User: The target is a HIT domain-containing protein from Candidatus Woesebacteria, possibly just one domain of it: MQDKNCIFCQITTKNIPAEIIKETDTLLIFKDKNPSATTHWLIVPKEHINDLTNLSNDLLVQIKDEALLLAKEHSFNGFRLSNNFGEAAMIPHLHFHFLAGIDKTRQI

The starting binder is an 85-residue minibinder: GGLSAEEFRGMLGIPNSPLSEEEVLELLREFLRKQMPPRYPSEEEFEEVLSELDDKSIFIFADYYRNNFPEEFQEFLEEARRRLQ

Modelled complex:
């Protein structure tokens, strides 16, 4: 289900432009800006899924597999994959942050 | 963070002639209309989306463009300033 008032729905349907890294049948991966990491991409289901409570096991496996493929394809030696649940999320459309080039001296 | 009517008015920098929130939203809607890239579906589909956005979404969408396409946003600010002066 798409939501016209959801920025991520509009990006995944190409109504709003983004710098796309990769697209699969179910996911769009595009750049976001984050001064704390050299690479900060968003992995976003094309379907509007509010949060982890609506995330199927199959799609979760696809997201995990895609993160590993992205690391291999771009020769990253490590990455952080994170999700903000509930009030921690600013956009109520499920998205995972893929962060590479993370400073090892970081607190988390 | 994020974009509010107050922040947009500040960016315009037009003293003694403050825009209402409705006028800010109209300017931002005009900005969003101009952002149709060649890869979007039809102009008709984009206009339908744009006409049905609620106020909070207009600010969220405009802020996305401000952060990701700053030159286009700045050009619109300059155009808006000239029009309103």
């Amino acid at each position: 289900m798409q939501d016209k008032n959801c920025i991520f729905c509009q990006i995944t349907t190409k109504n709003i432009p983004a710098e796309i890294i990769k697209e699969t049948d179910t996911l769009l991966i595009f750049k976001d800006k984050n001064p704390s990491a050299t690479t900060h991409w968003l992995i976003v289901p094309k379907e509007h899924i509010n949060d982890l409570t609506n995330l199927s096991n199959d799609l979760l496996v696809q997201i995990k597999d895609e993160a590993l493929l992205l690391a291999k394809e771009h020769s990253f030696n490590g990455f952080r994959l994170s999700n903000n649940f509930g009030e921690a999320a600013m956009i109520p459309h499920l998205h995972f942050h893929f962060l590479a080039g993370i400073d090892k001296t970081r607190q988390i | 963070g994020g974009l509010s009517a107050e922040e947009f008015r500040g960016m315009l920098g037009i003293p003694n002639s403050p825009l209402s929130e409705e006028e800010v939203l109209e300017l931002l809607r005009e900005f969003l209309r101009k952002q149709m890239p060649p890869r979007y579906p039809s102009e008709e589909e984009f206009e339908e989306v744009l006409s049905e956005l609620d106020d909070k979404s207009i600010f969220i969408f405009a802020d996305y463009y401000r952060n990701n396409f700053p030159e286009e946003f700045q050009e619109f600010l300059e155009e808006a300033r000239r029009r309103l002066q």

Where do they meet?

Expert: The site comprises the target's helical residues Ile7, Gln10, Ile11 and Thr13, with loop residues Lys4 to Cys6, Lys14 to Ala18, Lys33, Asn34 and Ile91. The binder faces it with helix 4 and nearby loops. Structures and outcomes alike are computed, not measured, with each mutation's effect inferred from the predicted interface. Each variant mutates the running best, initially the starting binder, and is compared with it.

User: What does Ser57Phe do in helix 4?

Expert: The modelled interface deteriorates sharply. Ser57 hydrogen-bonds to the target's Asn5, including its backbone, whereas the variant cannot be placed reliably. A phenyl ring is probably too bulky this close to the target.

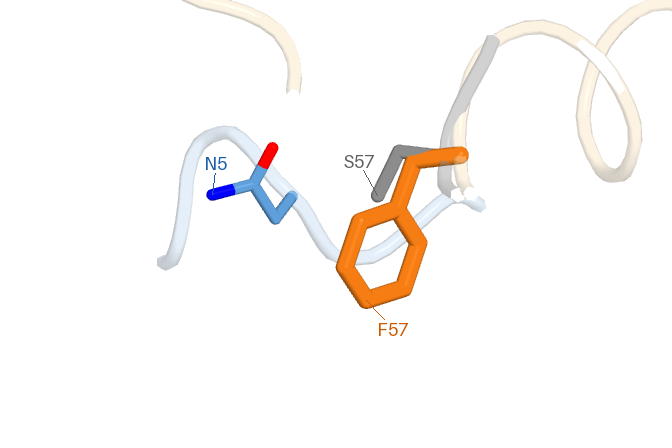
Ser57Phe beside the target's Asn5, with the old side chain gray, the new one orange and target residues blue. Dashes in these pictures mark polar contacts in a single prediction; only those that persist from model to model count as bonds in the text.

User: And Tyr64Phe, further along that helix?

Expert: It ranks worse. Tyr64 lies against the target's Ile7, Ile11 and Ile16 and hydrogen-bonds to the backbone of Pro17. With phenylalanine the binding mode becomes uncertain, suggesting that the hydroxyl helps anchor the ring.

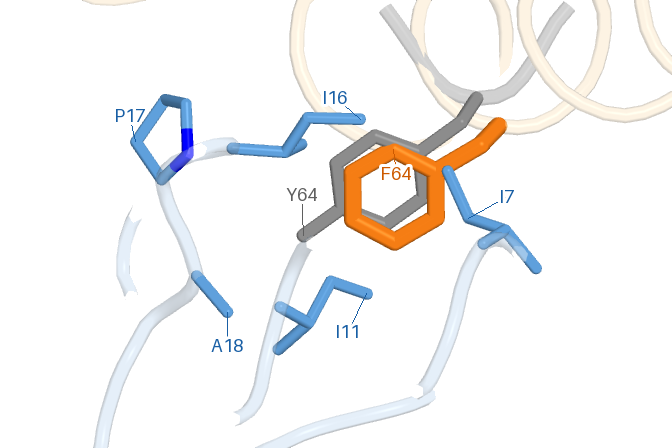
Tyr64Phe with the target's Ile7, Ile11, Ile16 and Pro17.

User: What about the same mutation next door, Tyr65Phe?

Expert: The ranking hardly moves, so Tyr65 stays. Tyrosine rests on the target's Ile16, and phenylalanine keeps that contact while reaching Pro17. This hydroxyl appears dispensable.

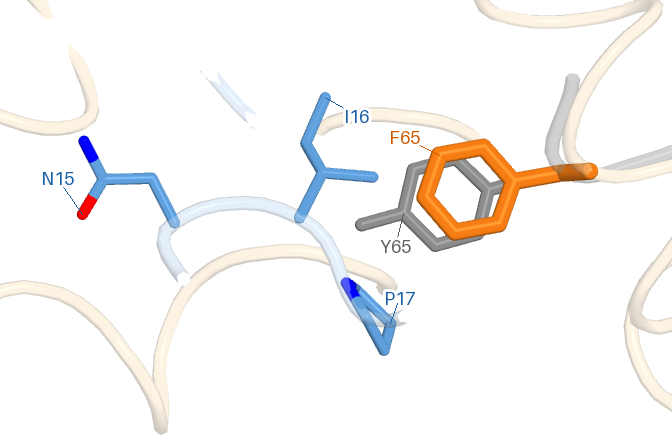
Tyr65Phe with the target's Asn15, Ile16 and Pro17.

User: How does Tyr64Arg fare?

Expert: It ranks far lower, and no dependable pose emerges. Arginine can donate hydrogen bonds, but its flexible, charged side chain is probably a poor substitute for a ring among the target's isoleucines.

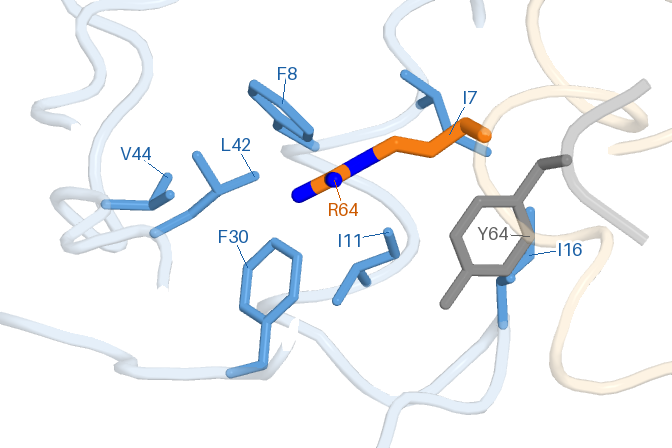
Tyr64Arg laid onto the earlier design's pose, with target residues including Ile7, Ile11 and Ile16.

User: Suppose Glu52Tyr in helix 3 comes with Phe69Trp in a loop?

Expert: The modelled interface is about as good as before, and neither is kept. Glu52 only grazes the target's Lys4 and Asn5, while tyrosine packs against Lys4 and makes a backbone hydrogen bond to Asn5. Tryptophan meets the target's Pro17 as phenylalanine does, and the binder's Glu48 gains a salt bridge to Lys4. These added contacts bring no net gain.

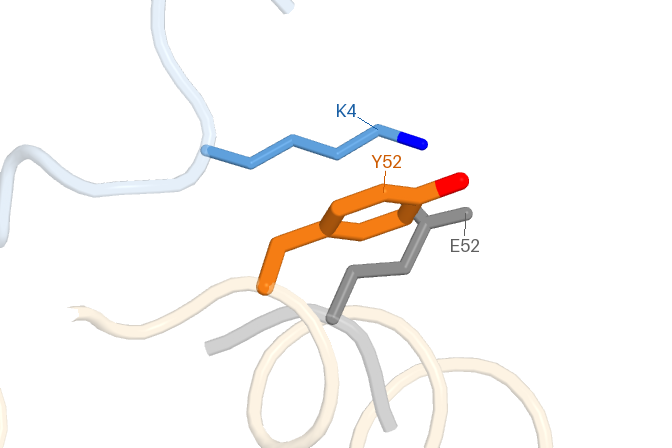
Glu52Tyr beside the target's Lys4.

User: What happens with the loop mutation Arg39Phe?

Expert: It is expected to hurt. Arg39 brushes the target's Lys14, and phenylalanine finds no lasting contact. Elsewhere, the binder's Glu48 pairs with the target's Lys4, and Glu52 makes a backbone hydrogen bond to the target's Asn5. The contacts do not explain the decline.

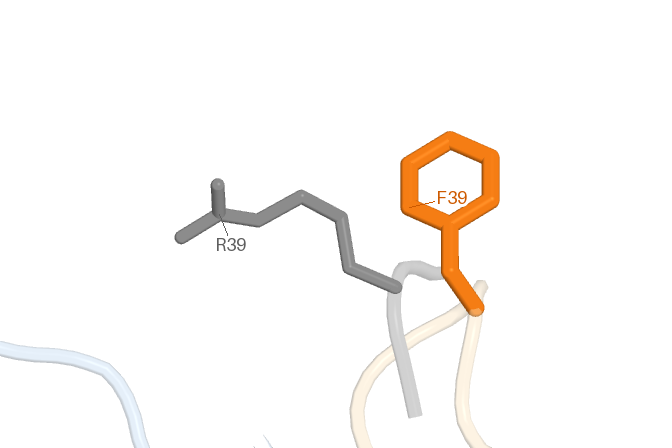
Arg39Phe, with the old binder laid onto the new pose and no target residue close enough to draw.

User: And Tyr40Arg, in the same loop?

Expert: That ranks lower. Tyr40 leans on the target's Asn15, but with arginine the complex has no reliable arrangement. Losing the ring may matter, as may adding positive charge near the target's Lys14.

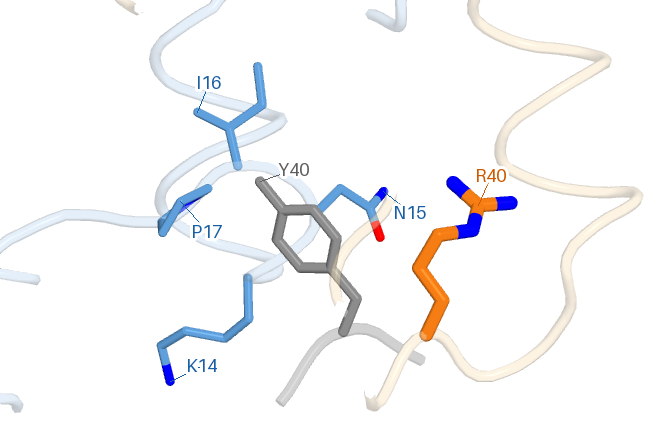
Tyr40Arg with the target's Lys14, Asn15, Ile16 and Pro17.

User: What does Glu45Trp do in helix 3?

Expert: It ranks about level and is not kept. Glu45 has no persistent target contact. Tryptophan skims the target's Asn15 while the binder's Tyr40 loses its packing there, perhaps trading one peripheral contact for another.

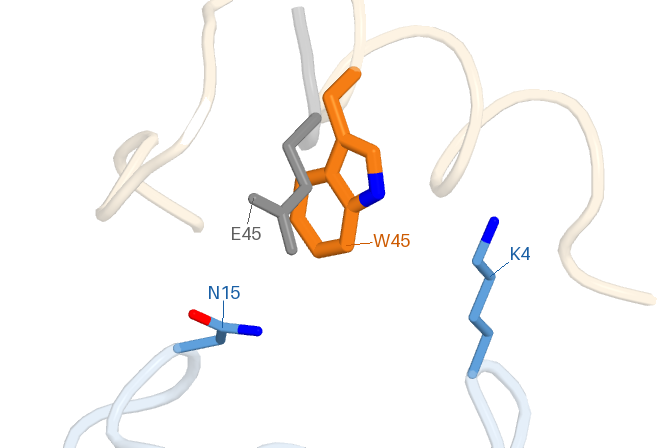
Glu45Trp with the target's Lys4 and Asn15, the old binder laid onto the new pose.

User: Back in helix 4, what about Ser57Ala?

Expert: The modelled interface improves, making this the running best. Serine's hydrogen bonds to the target's Asn5 give way to simple packing against it. Alanine favors helices and has no hydroxyl to strip of water, which may outweigh those bonds. Taken with Ser57Phe, this suggests that small size matters more than polarity here.

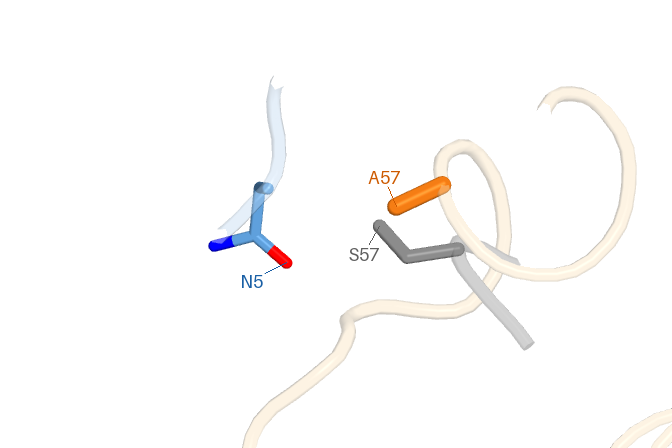
Ser57Ala beside the target's Asn5.

User: And Phe61Thr, one turn along?

Expert: It ranks much worse. Phe61 spans the target's Asn5, Cys6, Ile7, Gln10 and Ile16, and without it the binder cannot be positioned with confidence. Threonine is probably too short to fill that space, and its branched side chain suits helices less well.

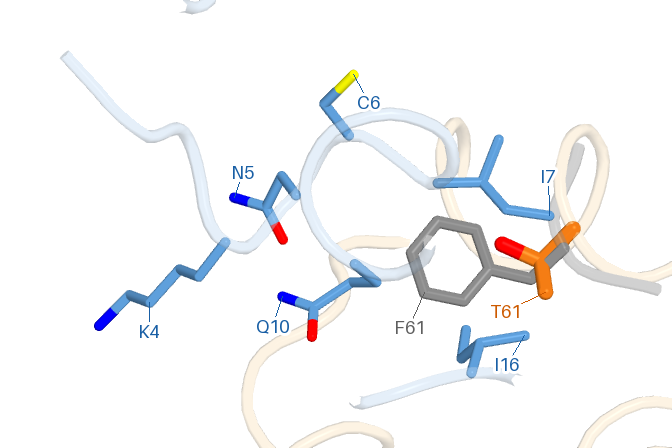
Phe61Thr with the target's Asn5, Cys6, Ile7, Gln10 and Ile16.

User: How about Glu75Ala in helix 5?

Expert: The ranking is essentially unchanged, so Glu75 remains. Neither side chain steadily touches the target, which probably explains the indifference.

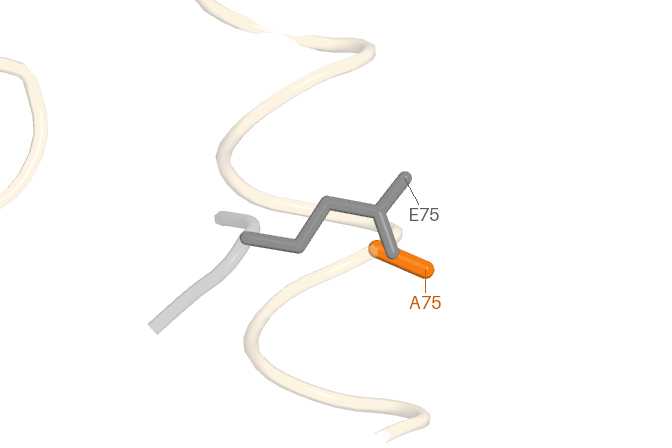
Glu75Ala, with no target residue close enough to draw.

User: What comes of pairing Tyr65His and Asn67Thr in helix 4?

Expert: The modelled interface deteriorates greatly. Histidine only grazes the target's Ile16, where tyrosine packs. Threonine settles against the target's Lys33, which asparagine merely brushes, and the binder's Glu52 gains packing with the target's Lys4. The weaker Ile16 contact is a suspect, but this pair cannot separate the effects.

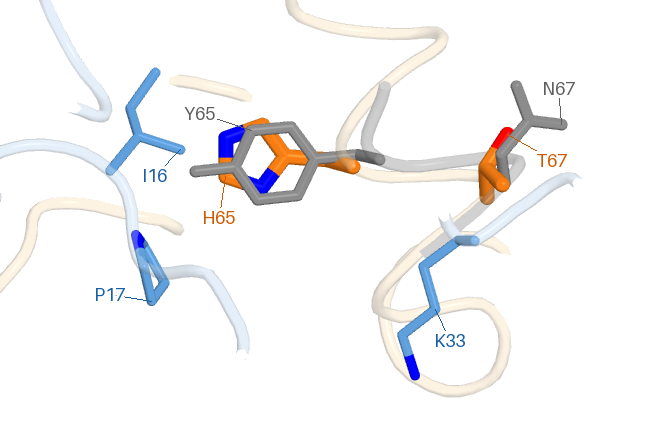
Tyr65His and Asn67Thr with the target's Ile16, Pro17 and Lys33.

User: What about Asp54Asn, in the loop before helix 4?

Expert: It ranks better and joins Ala57 in the running best. Both residues pack against the target's Asn5 and make a backbone hydrogen bond to it, but asparagine adds another hydrogen bond. Its neutral amide can donate as well as accept, which plausibly suits this partner.

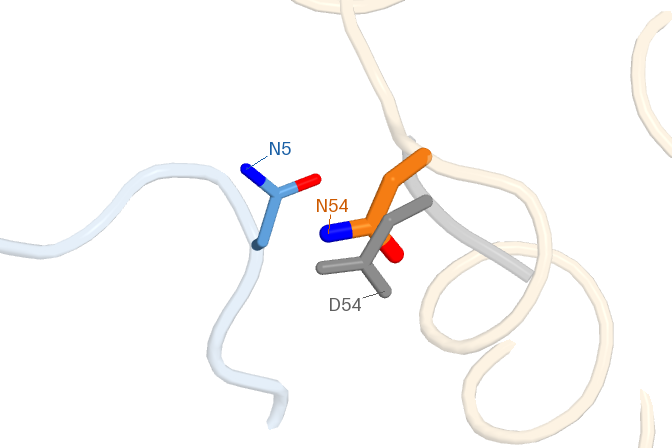
Asp54Asn beside the target's Asn5.

User: What does Tyr65His do alone?

Expert: It is expected to hurt badly. In the running best, Tyr65 covers the target's Ile16 and Pro17, whereas histidine scarcely reaches Ile16. This mutation could therefore account for the earlier pair's decline. Since phenylalanine is tolerated, histidine's smaller, more polar ring seems ill suited to this nonpolar patch.

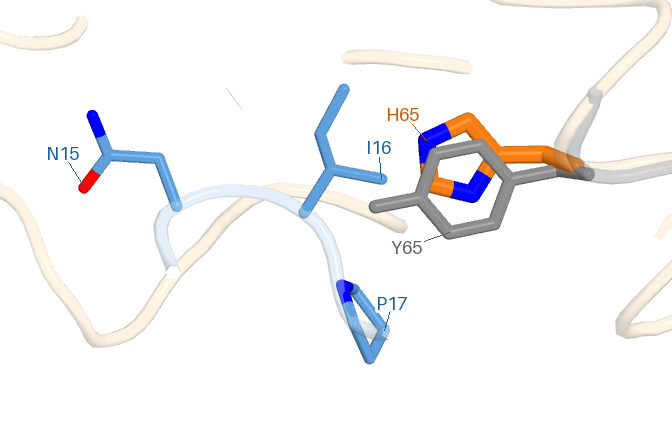
Tyr65His with the target's Asn15, Ile16 and Pro17.

User: And the two loop mutations Asn54Leu and Phe69Tyr together?

Expert: The pair ranks lower. Leucine retains the packing and backbone hydrogen bond with the target's Asn5 but loses the amide's bond. Tyrosine keeps phenylalanine's contact with the target's Pro17 and adds a hydrogen bond to its backbone. Losing the amide may be the cost, though neither mutation is isolated.

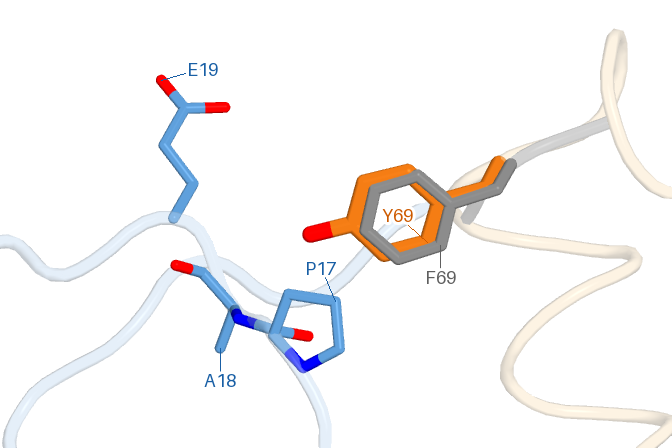
Phe69Tyr with the target's Pro17, Ala18 and Glu19.

User: How does Asn68Leu fare in helix 4?

Expert: It makes little difference to the ranking and is left out. Leucine keeps asparagine's contact with the target's Lys33 and also reaches Pro17. The binder's Tyr64 picks up Lys33, but Phe69 loses Pro17, so the packing seems merely redistributed.

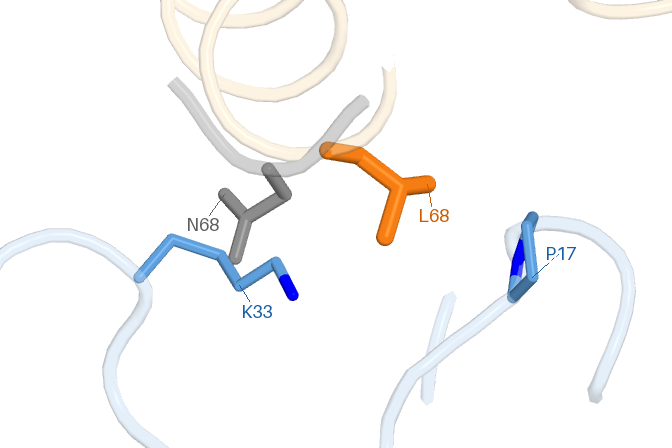
Asn68Leu with the target's Pro17 and Lys33.

User: Returning to the earlier loop, what about Tyr40Asn?

Expert: The modelled interface deteriorates. In the running best, Tyr40 hydrogen-bonds to the target's Gln10 and Asn15 and packs against the latter. Asparagine holds no steady contact, perhaps because it is too short, and the binder's Ile60 also loses the target's Ile91.

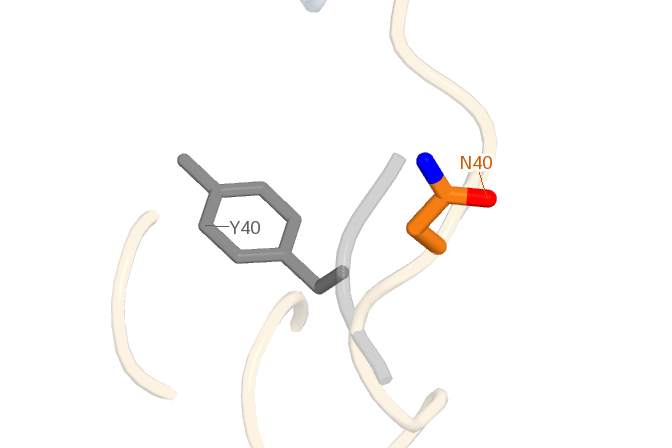
Tyr40Asn, with the old binder laid onto the new pose and no target residue close enough to draw.

User: And Glu52Asn in helix 3?

Expert: It ranks much the same, and Glu52 is retained. Glutamate now forms a salt bridge with the target's Lys4, whereas asparagine just brushes Asn5. That bridge seems to contribute little, as is common for charge pairs exposed to water.

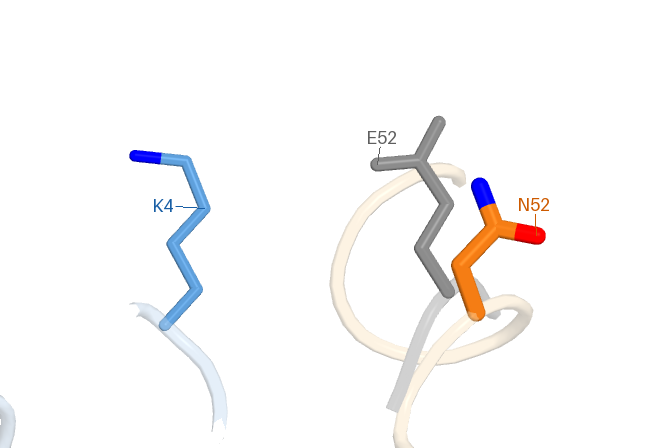
Glu52Asn beside the target's Lys4.

User: What about Tyr40Phe in the loop with Val49Phe in helix 3?

Expert: Together they rank higher and become the running best. Phe40 gives up tyrosine's hydrogen bonds and only grazes the target's Asn15. Phe49 keeps valine's contact with the target's Lys4 and extends to Gln10. The binder's Met36 gains packing with Asn15, while Leu53 loses the target's Asn5. The larger side chain at 49 may cover more of the target, but neither mutation can be credited alone.

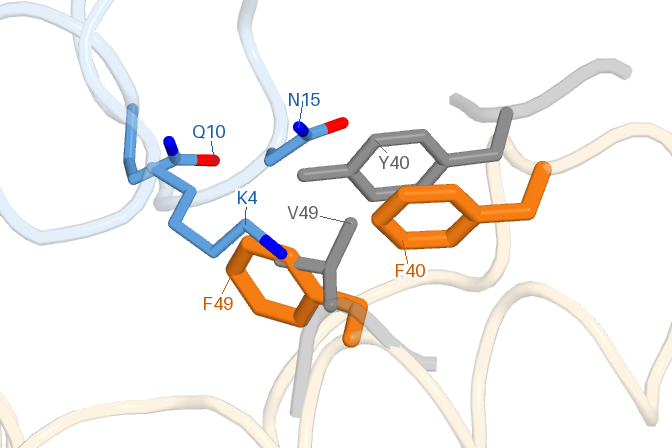
Val49Phe and Tyr40Phe with the target's Lys4, Gln10 and Asn15.

User: Which design is best overall?

Expert: The one carrying Tyr40Phe, Val49Phe, Asp54Asn and Ser57Ala. It ranks far above the start and has a confidently predicted interface, though real binding is unknown.

Its sequence is: GGLSAEEFRGMLGIPNSPLSEEEVLELLREFLRKQMPPRFPSEEEFEEFLSELNDKAIFIFADYYRNNFPEEFQEFLEEARRRLQ

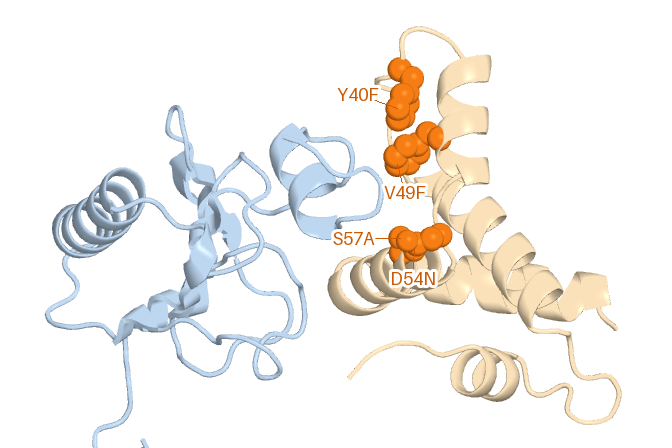
The whole final complex, with the target pale blue, the binder pale orange and side chains that differ from the start as orange spheres.

User: So what does this target want from a binder?

Expert: The predictions favor an aromatic face on helix 4 against the target's Ile7, Ile11, Ile16 and Pro17. That means phenylalanine at binder position 61, tyrosine at 64 with its hydrogen bond to the Pro17 backbone, and tyrosine or phenylalanine at 65.

Beside the target's Asn5, they favor a small alanine at binder position 57 and asparagine at 54, although the amide's extra hydrogen bond does not persist in the final model. At the rim, they favor phenylalanines at 40 and 49 as a pair, and keeping Arg39, which ends up hydrogen-bonded to the backbone of the target's Lys14. Binder positions 45, 52, 68 and 75 tolerate the substitutions tried.

The predictions argue against bulk at 57, phenylalanine at 39, arginine or asparagine at 40, and removing the hydroxyl at 64. Above all, they disfavor replacing the rings at 61, 64 and 65 with smaller, more polar or charged side chains.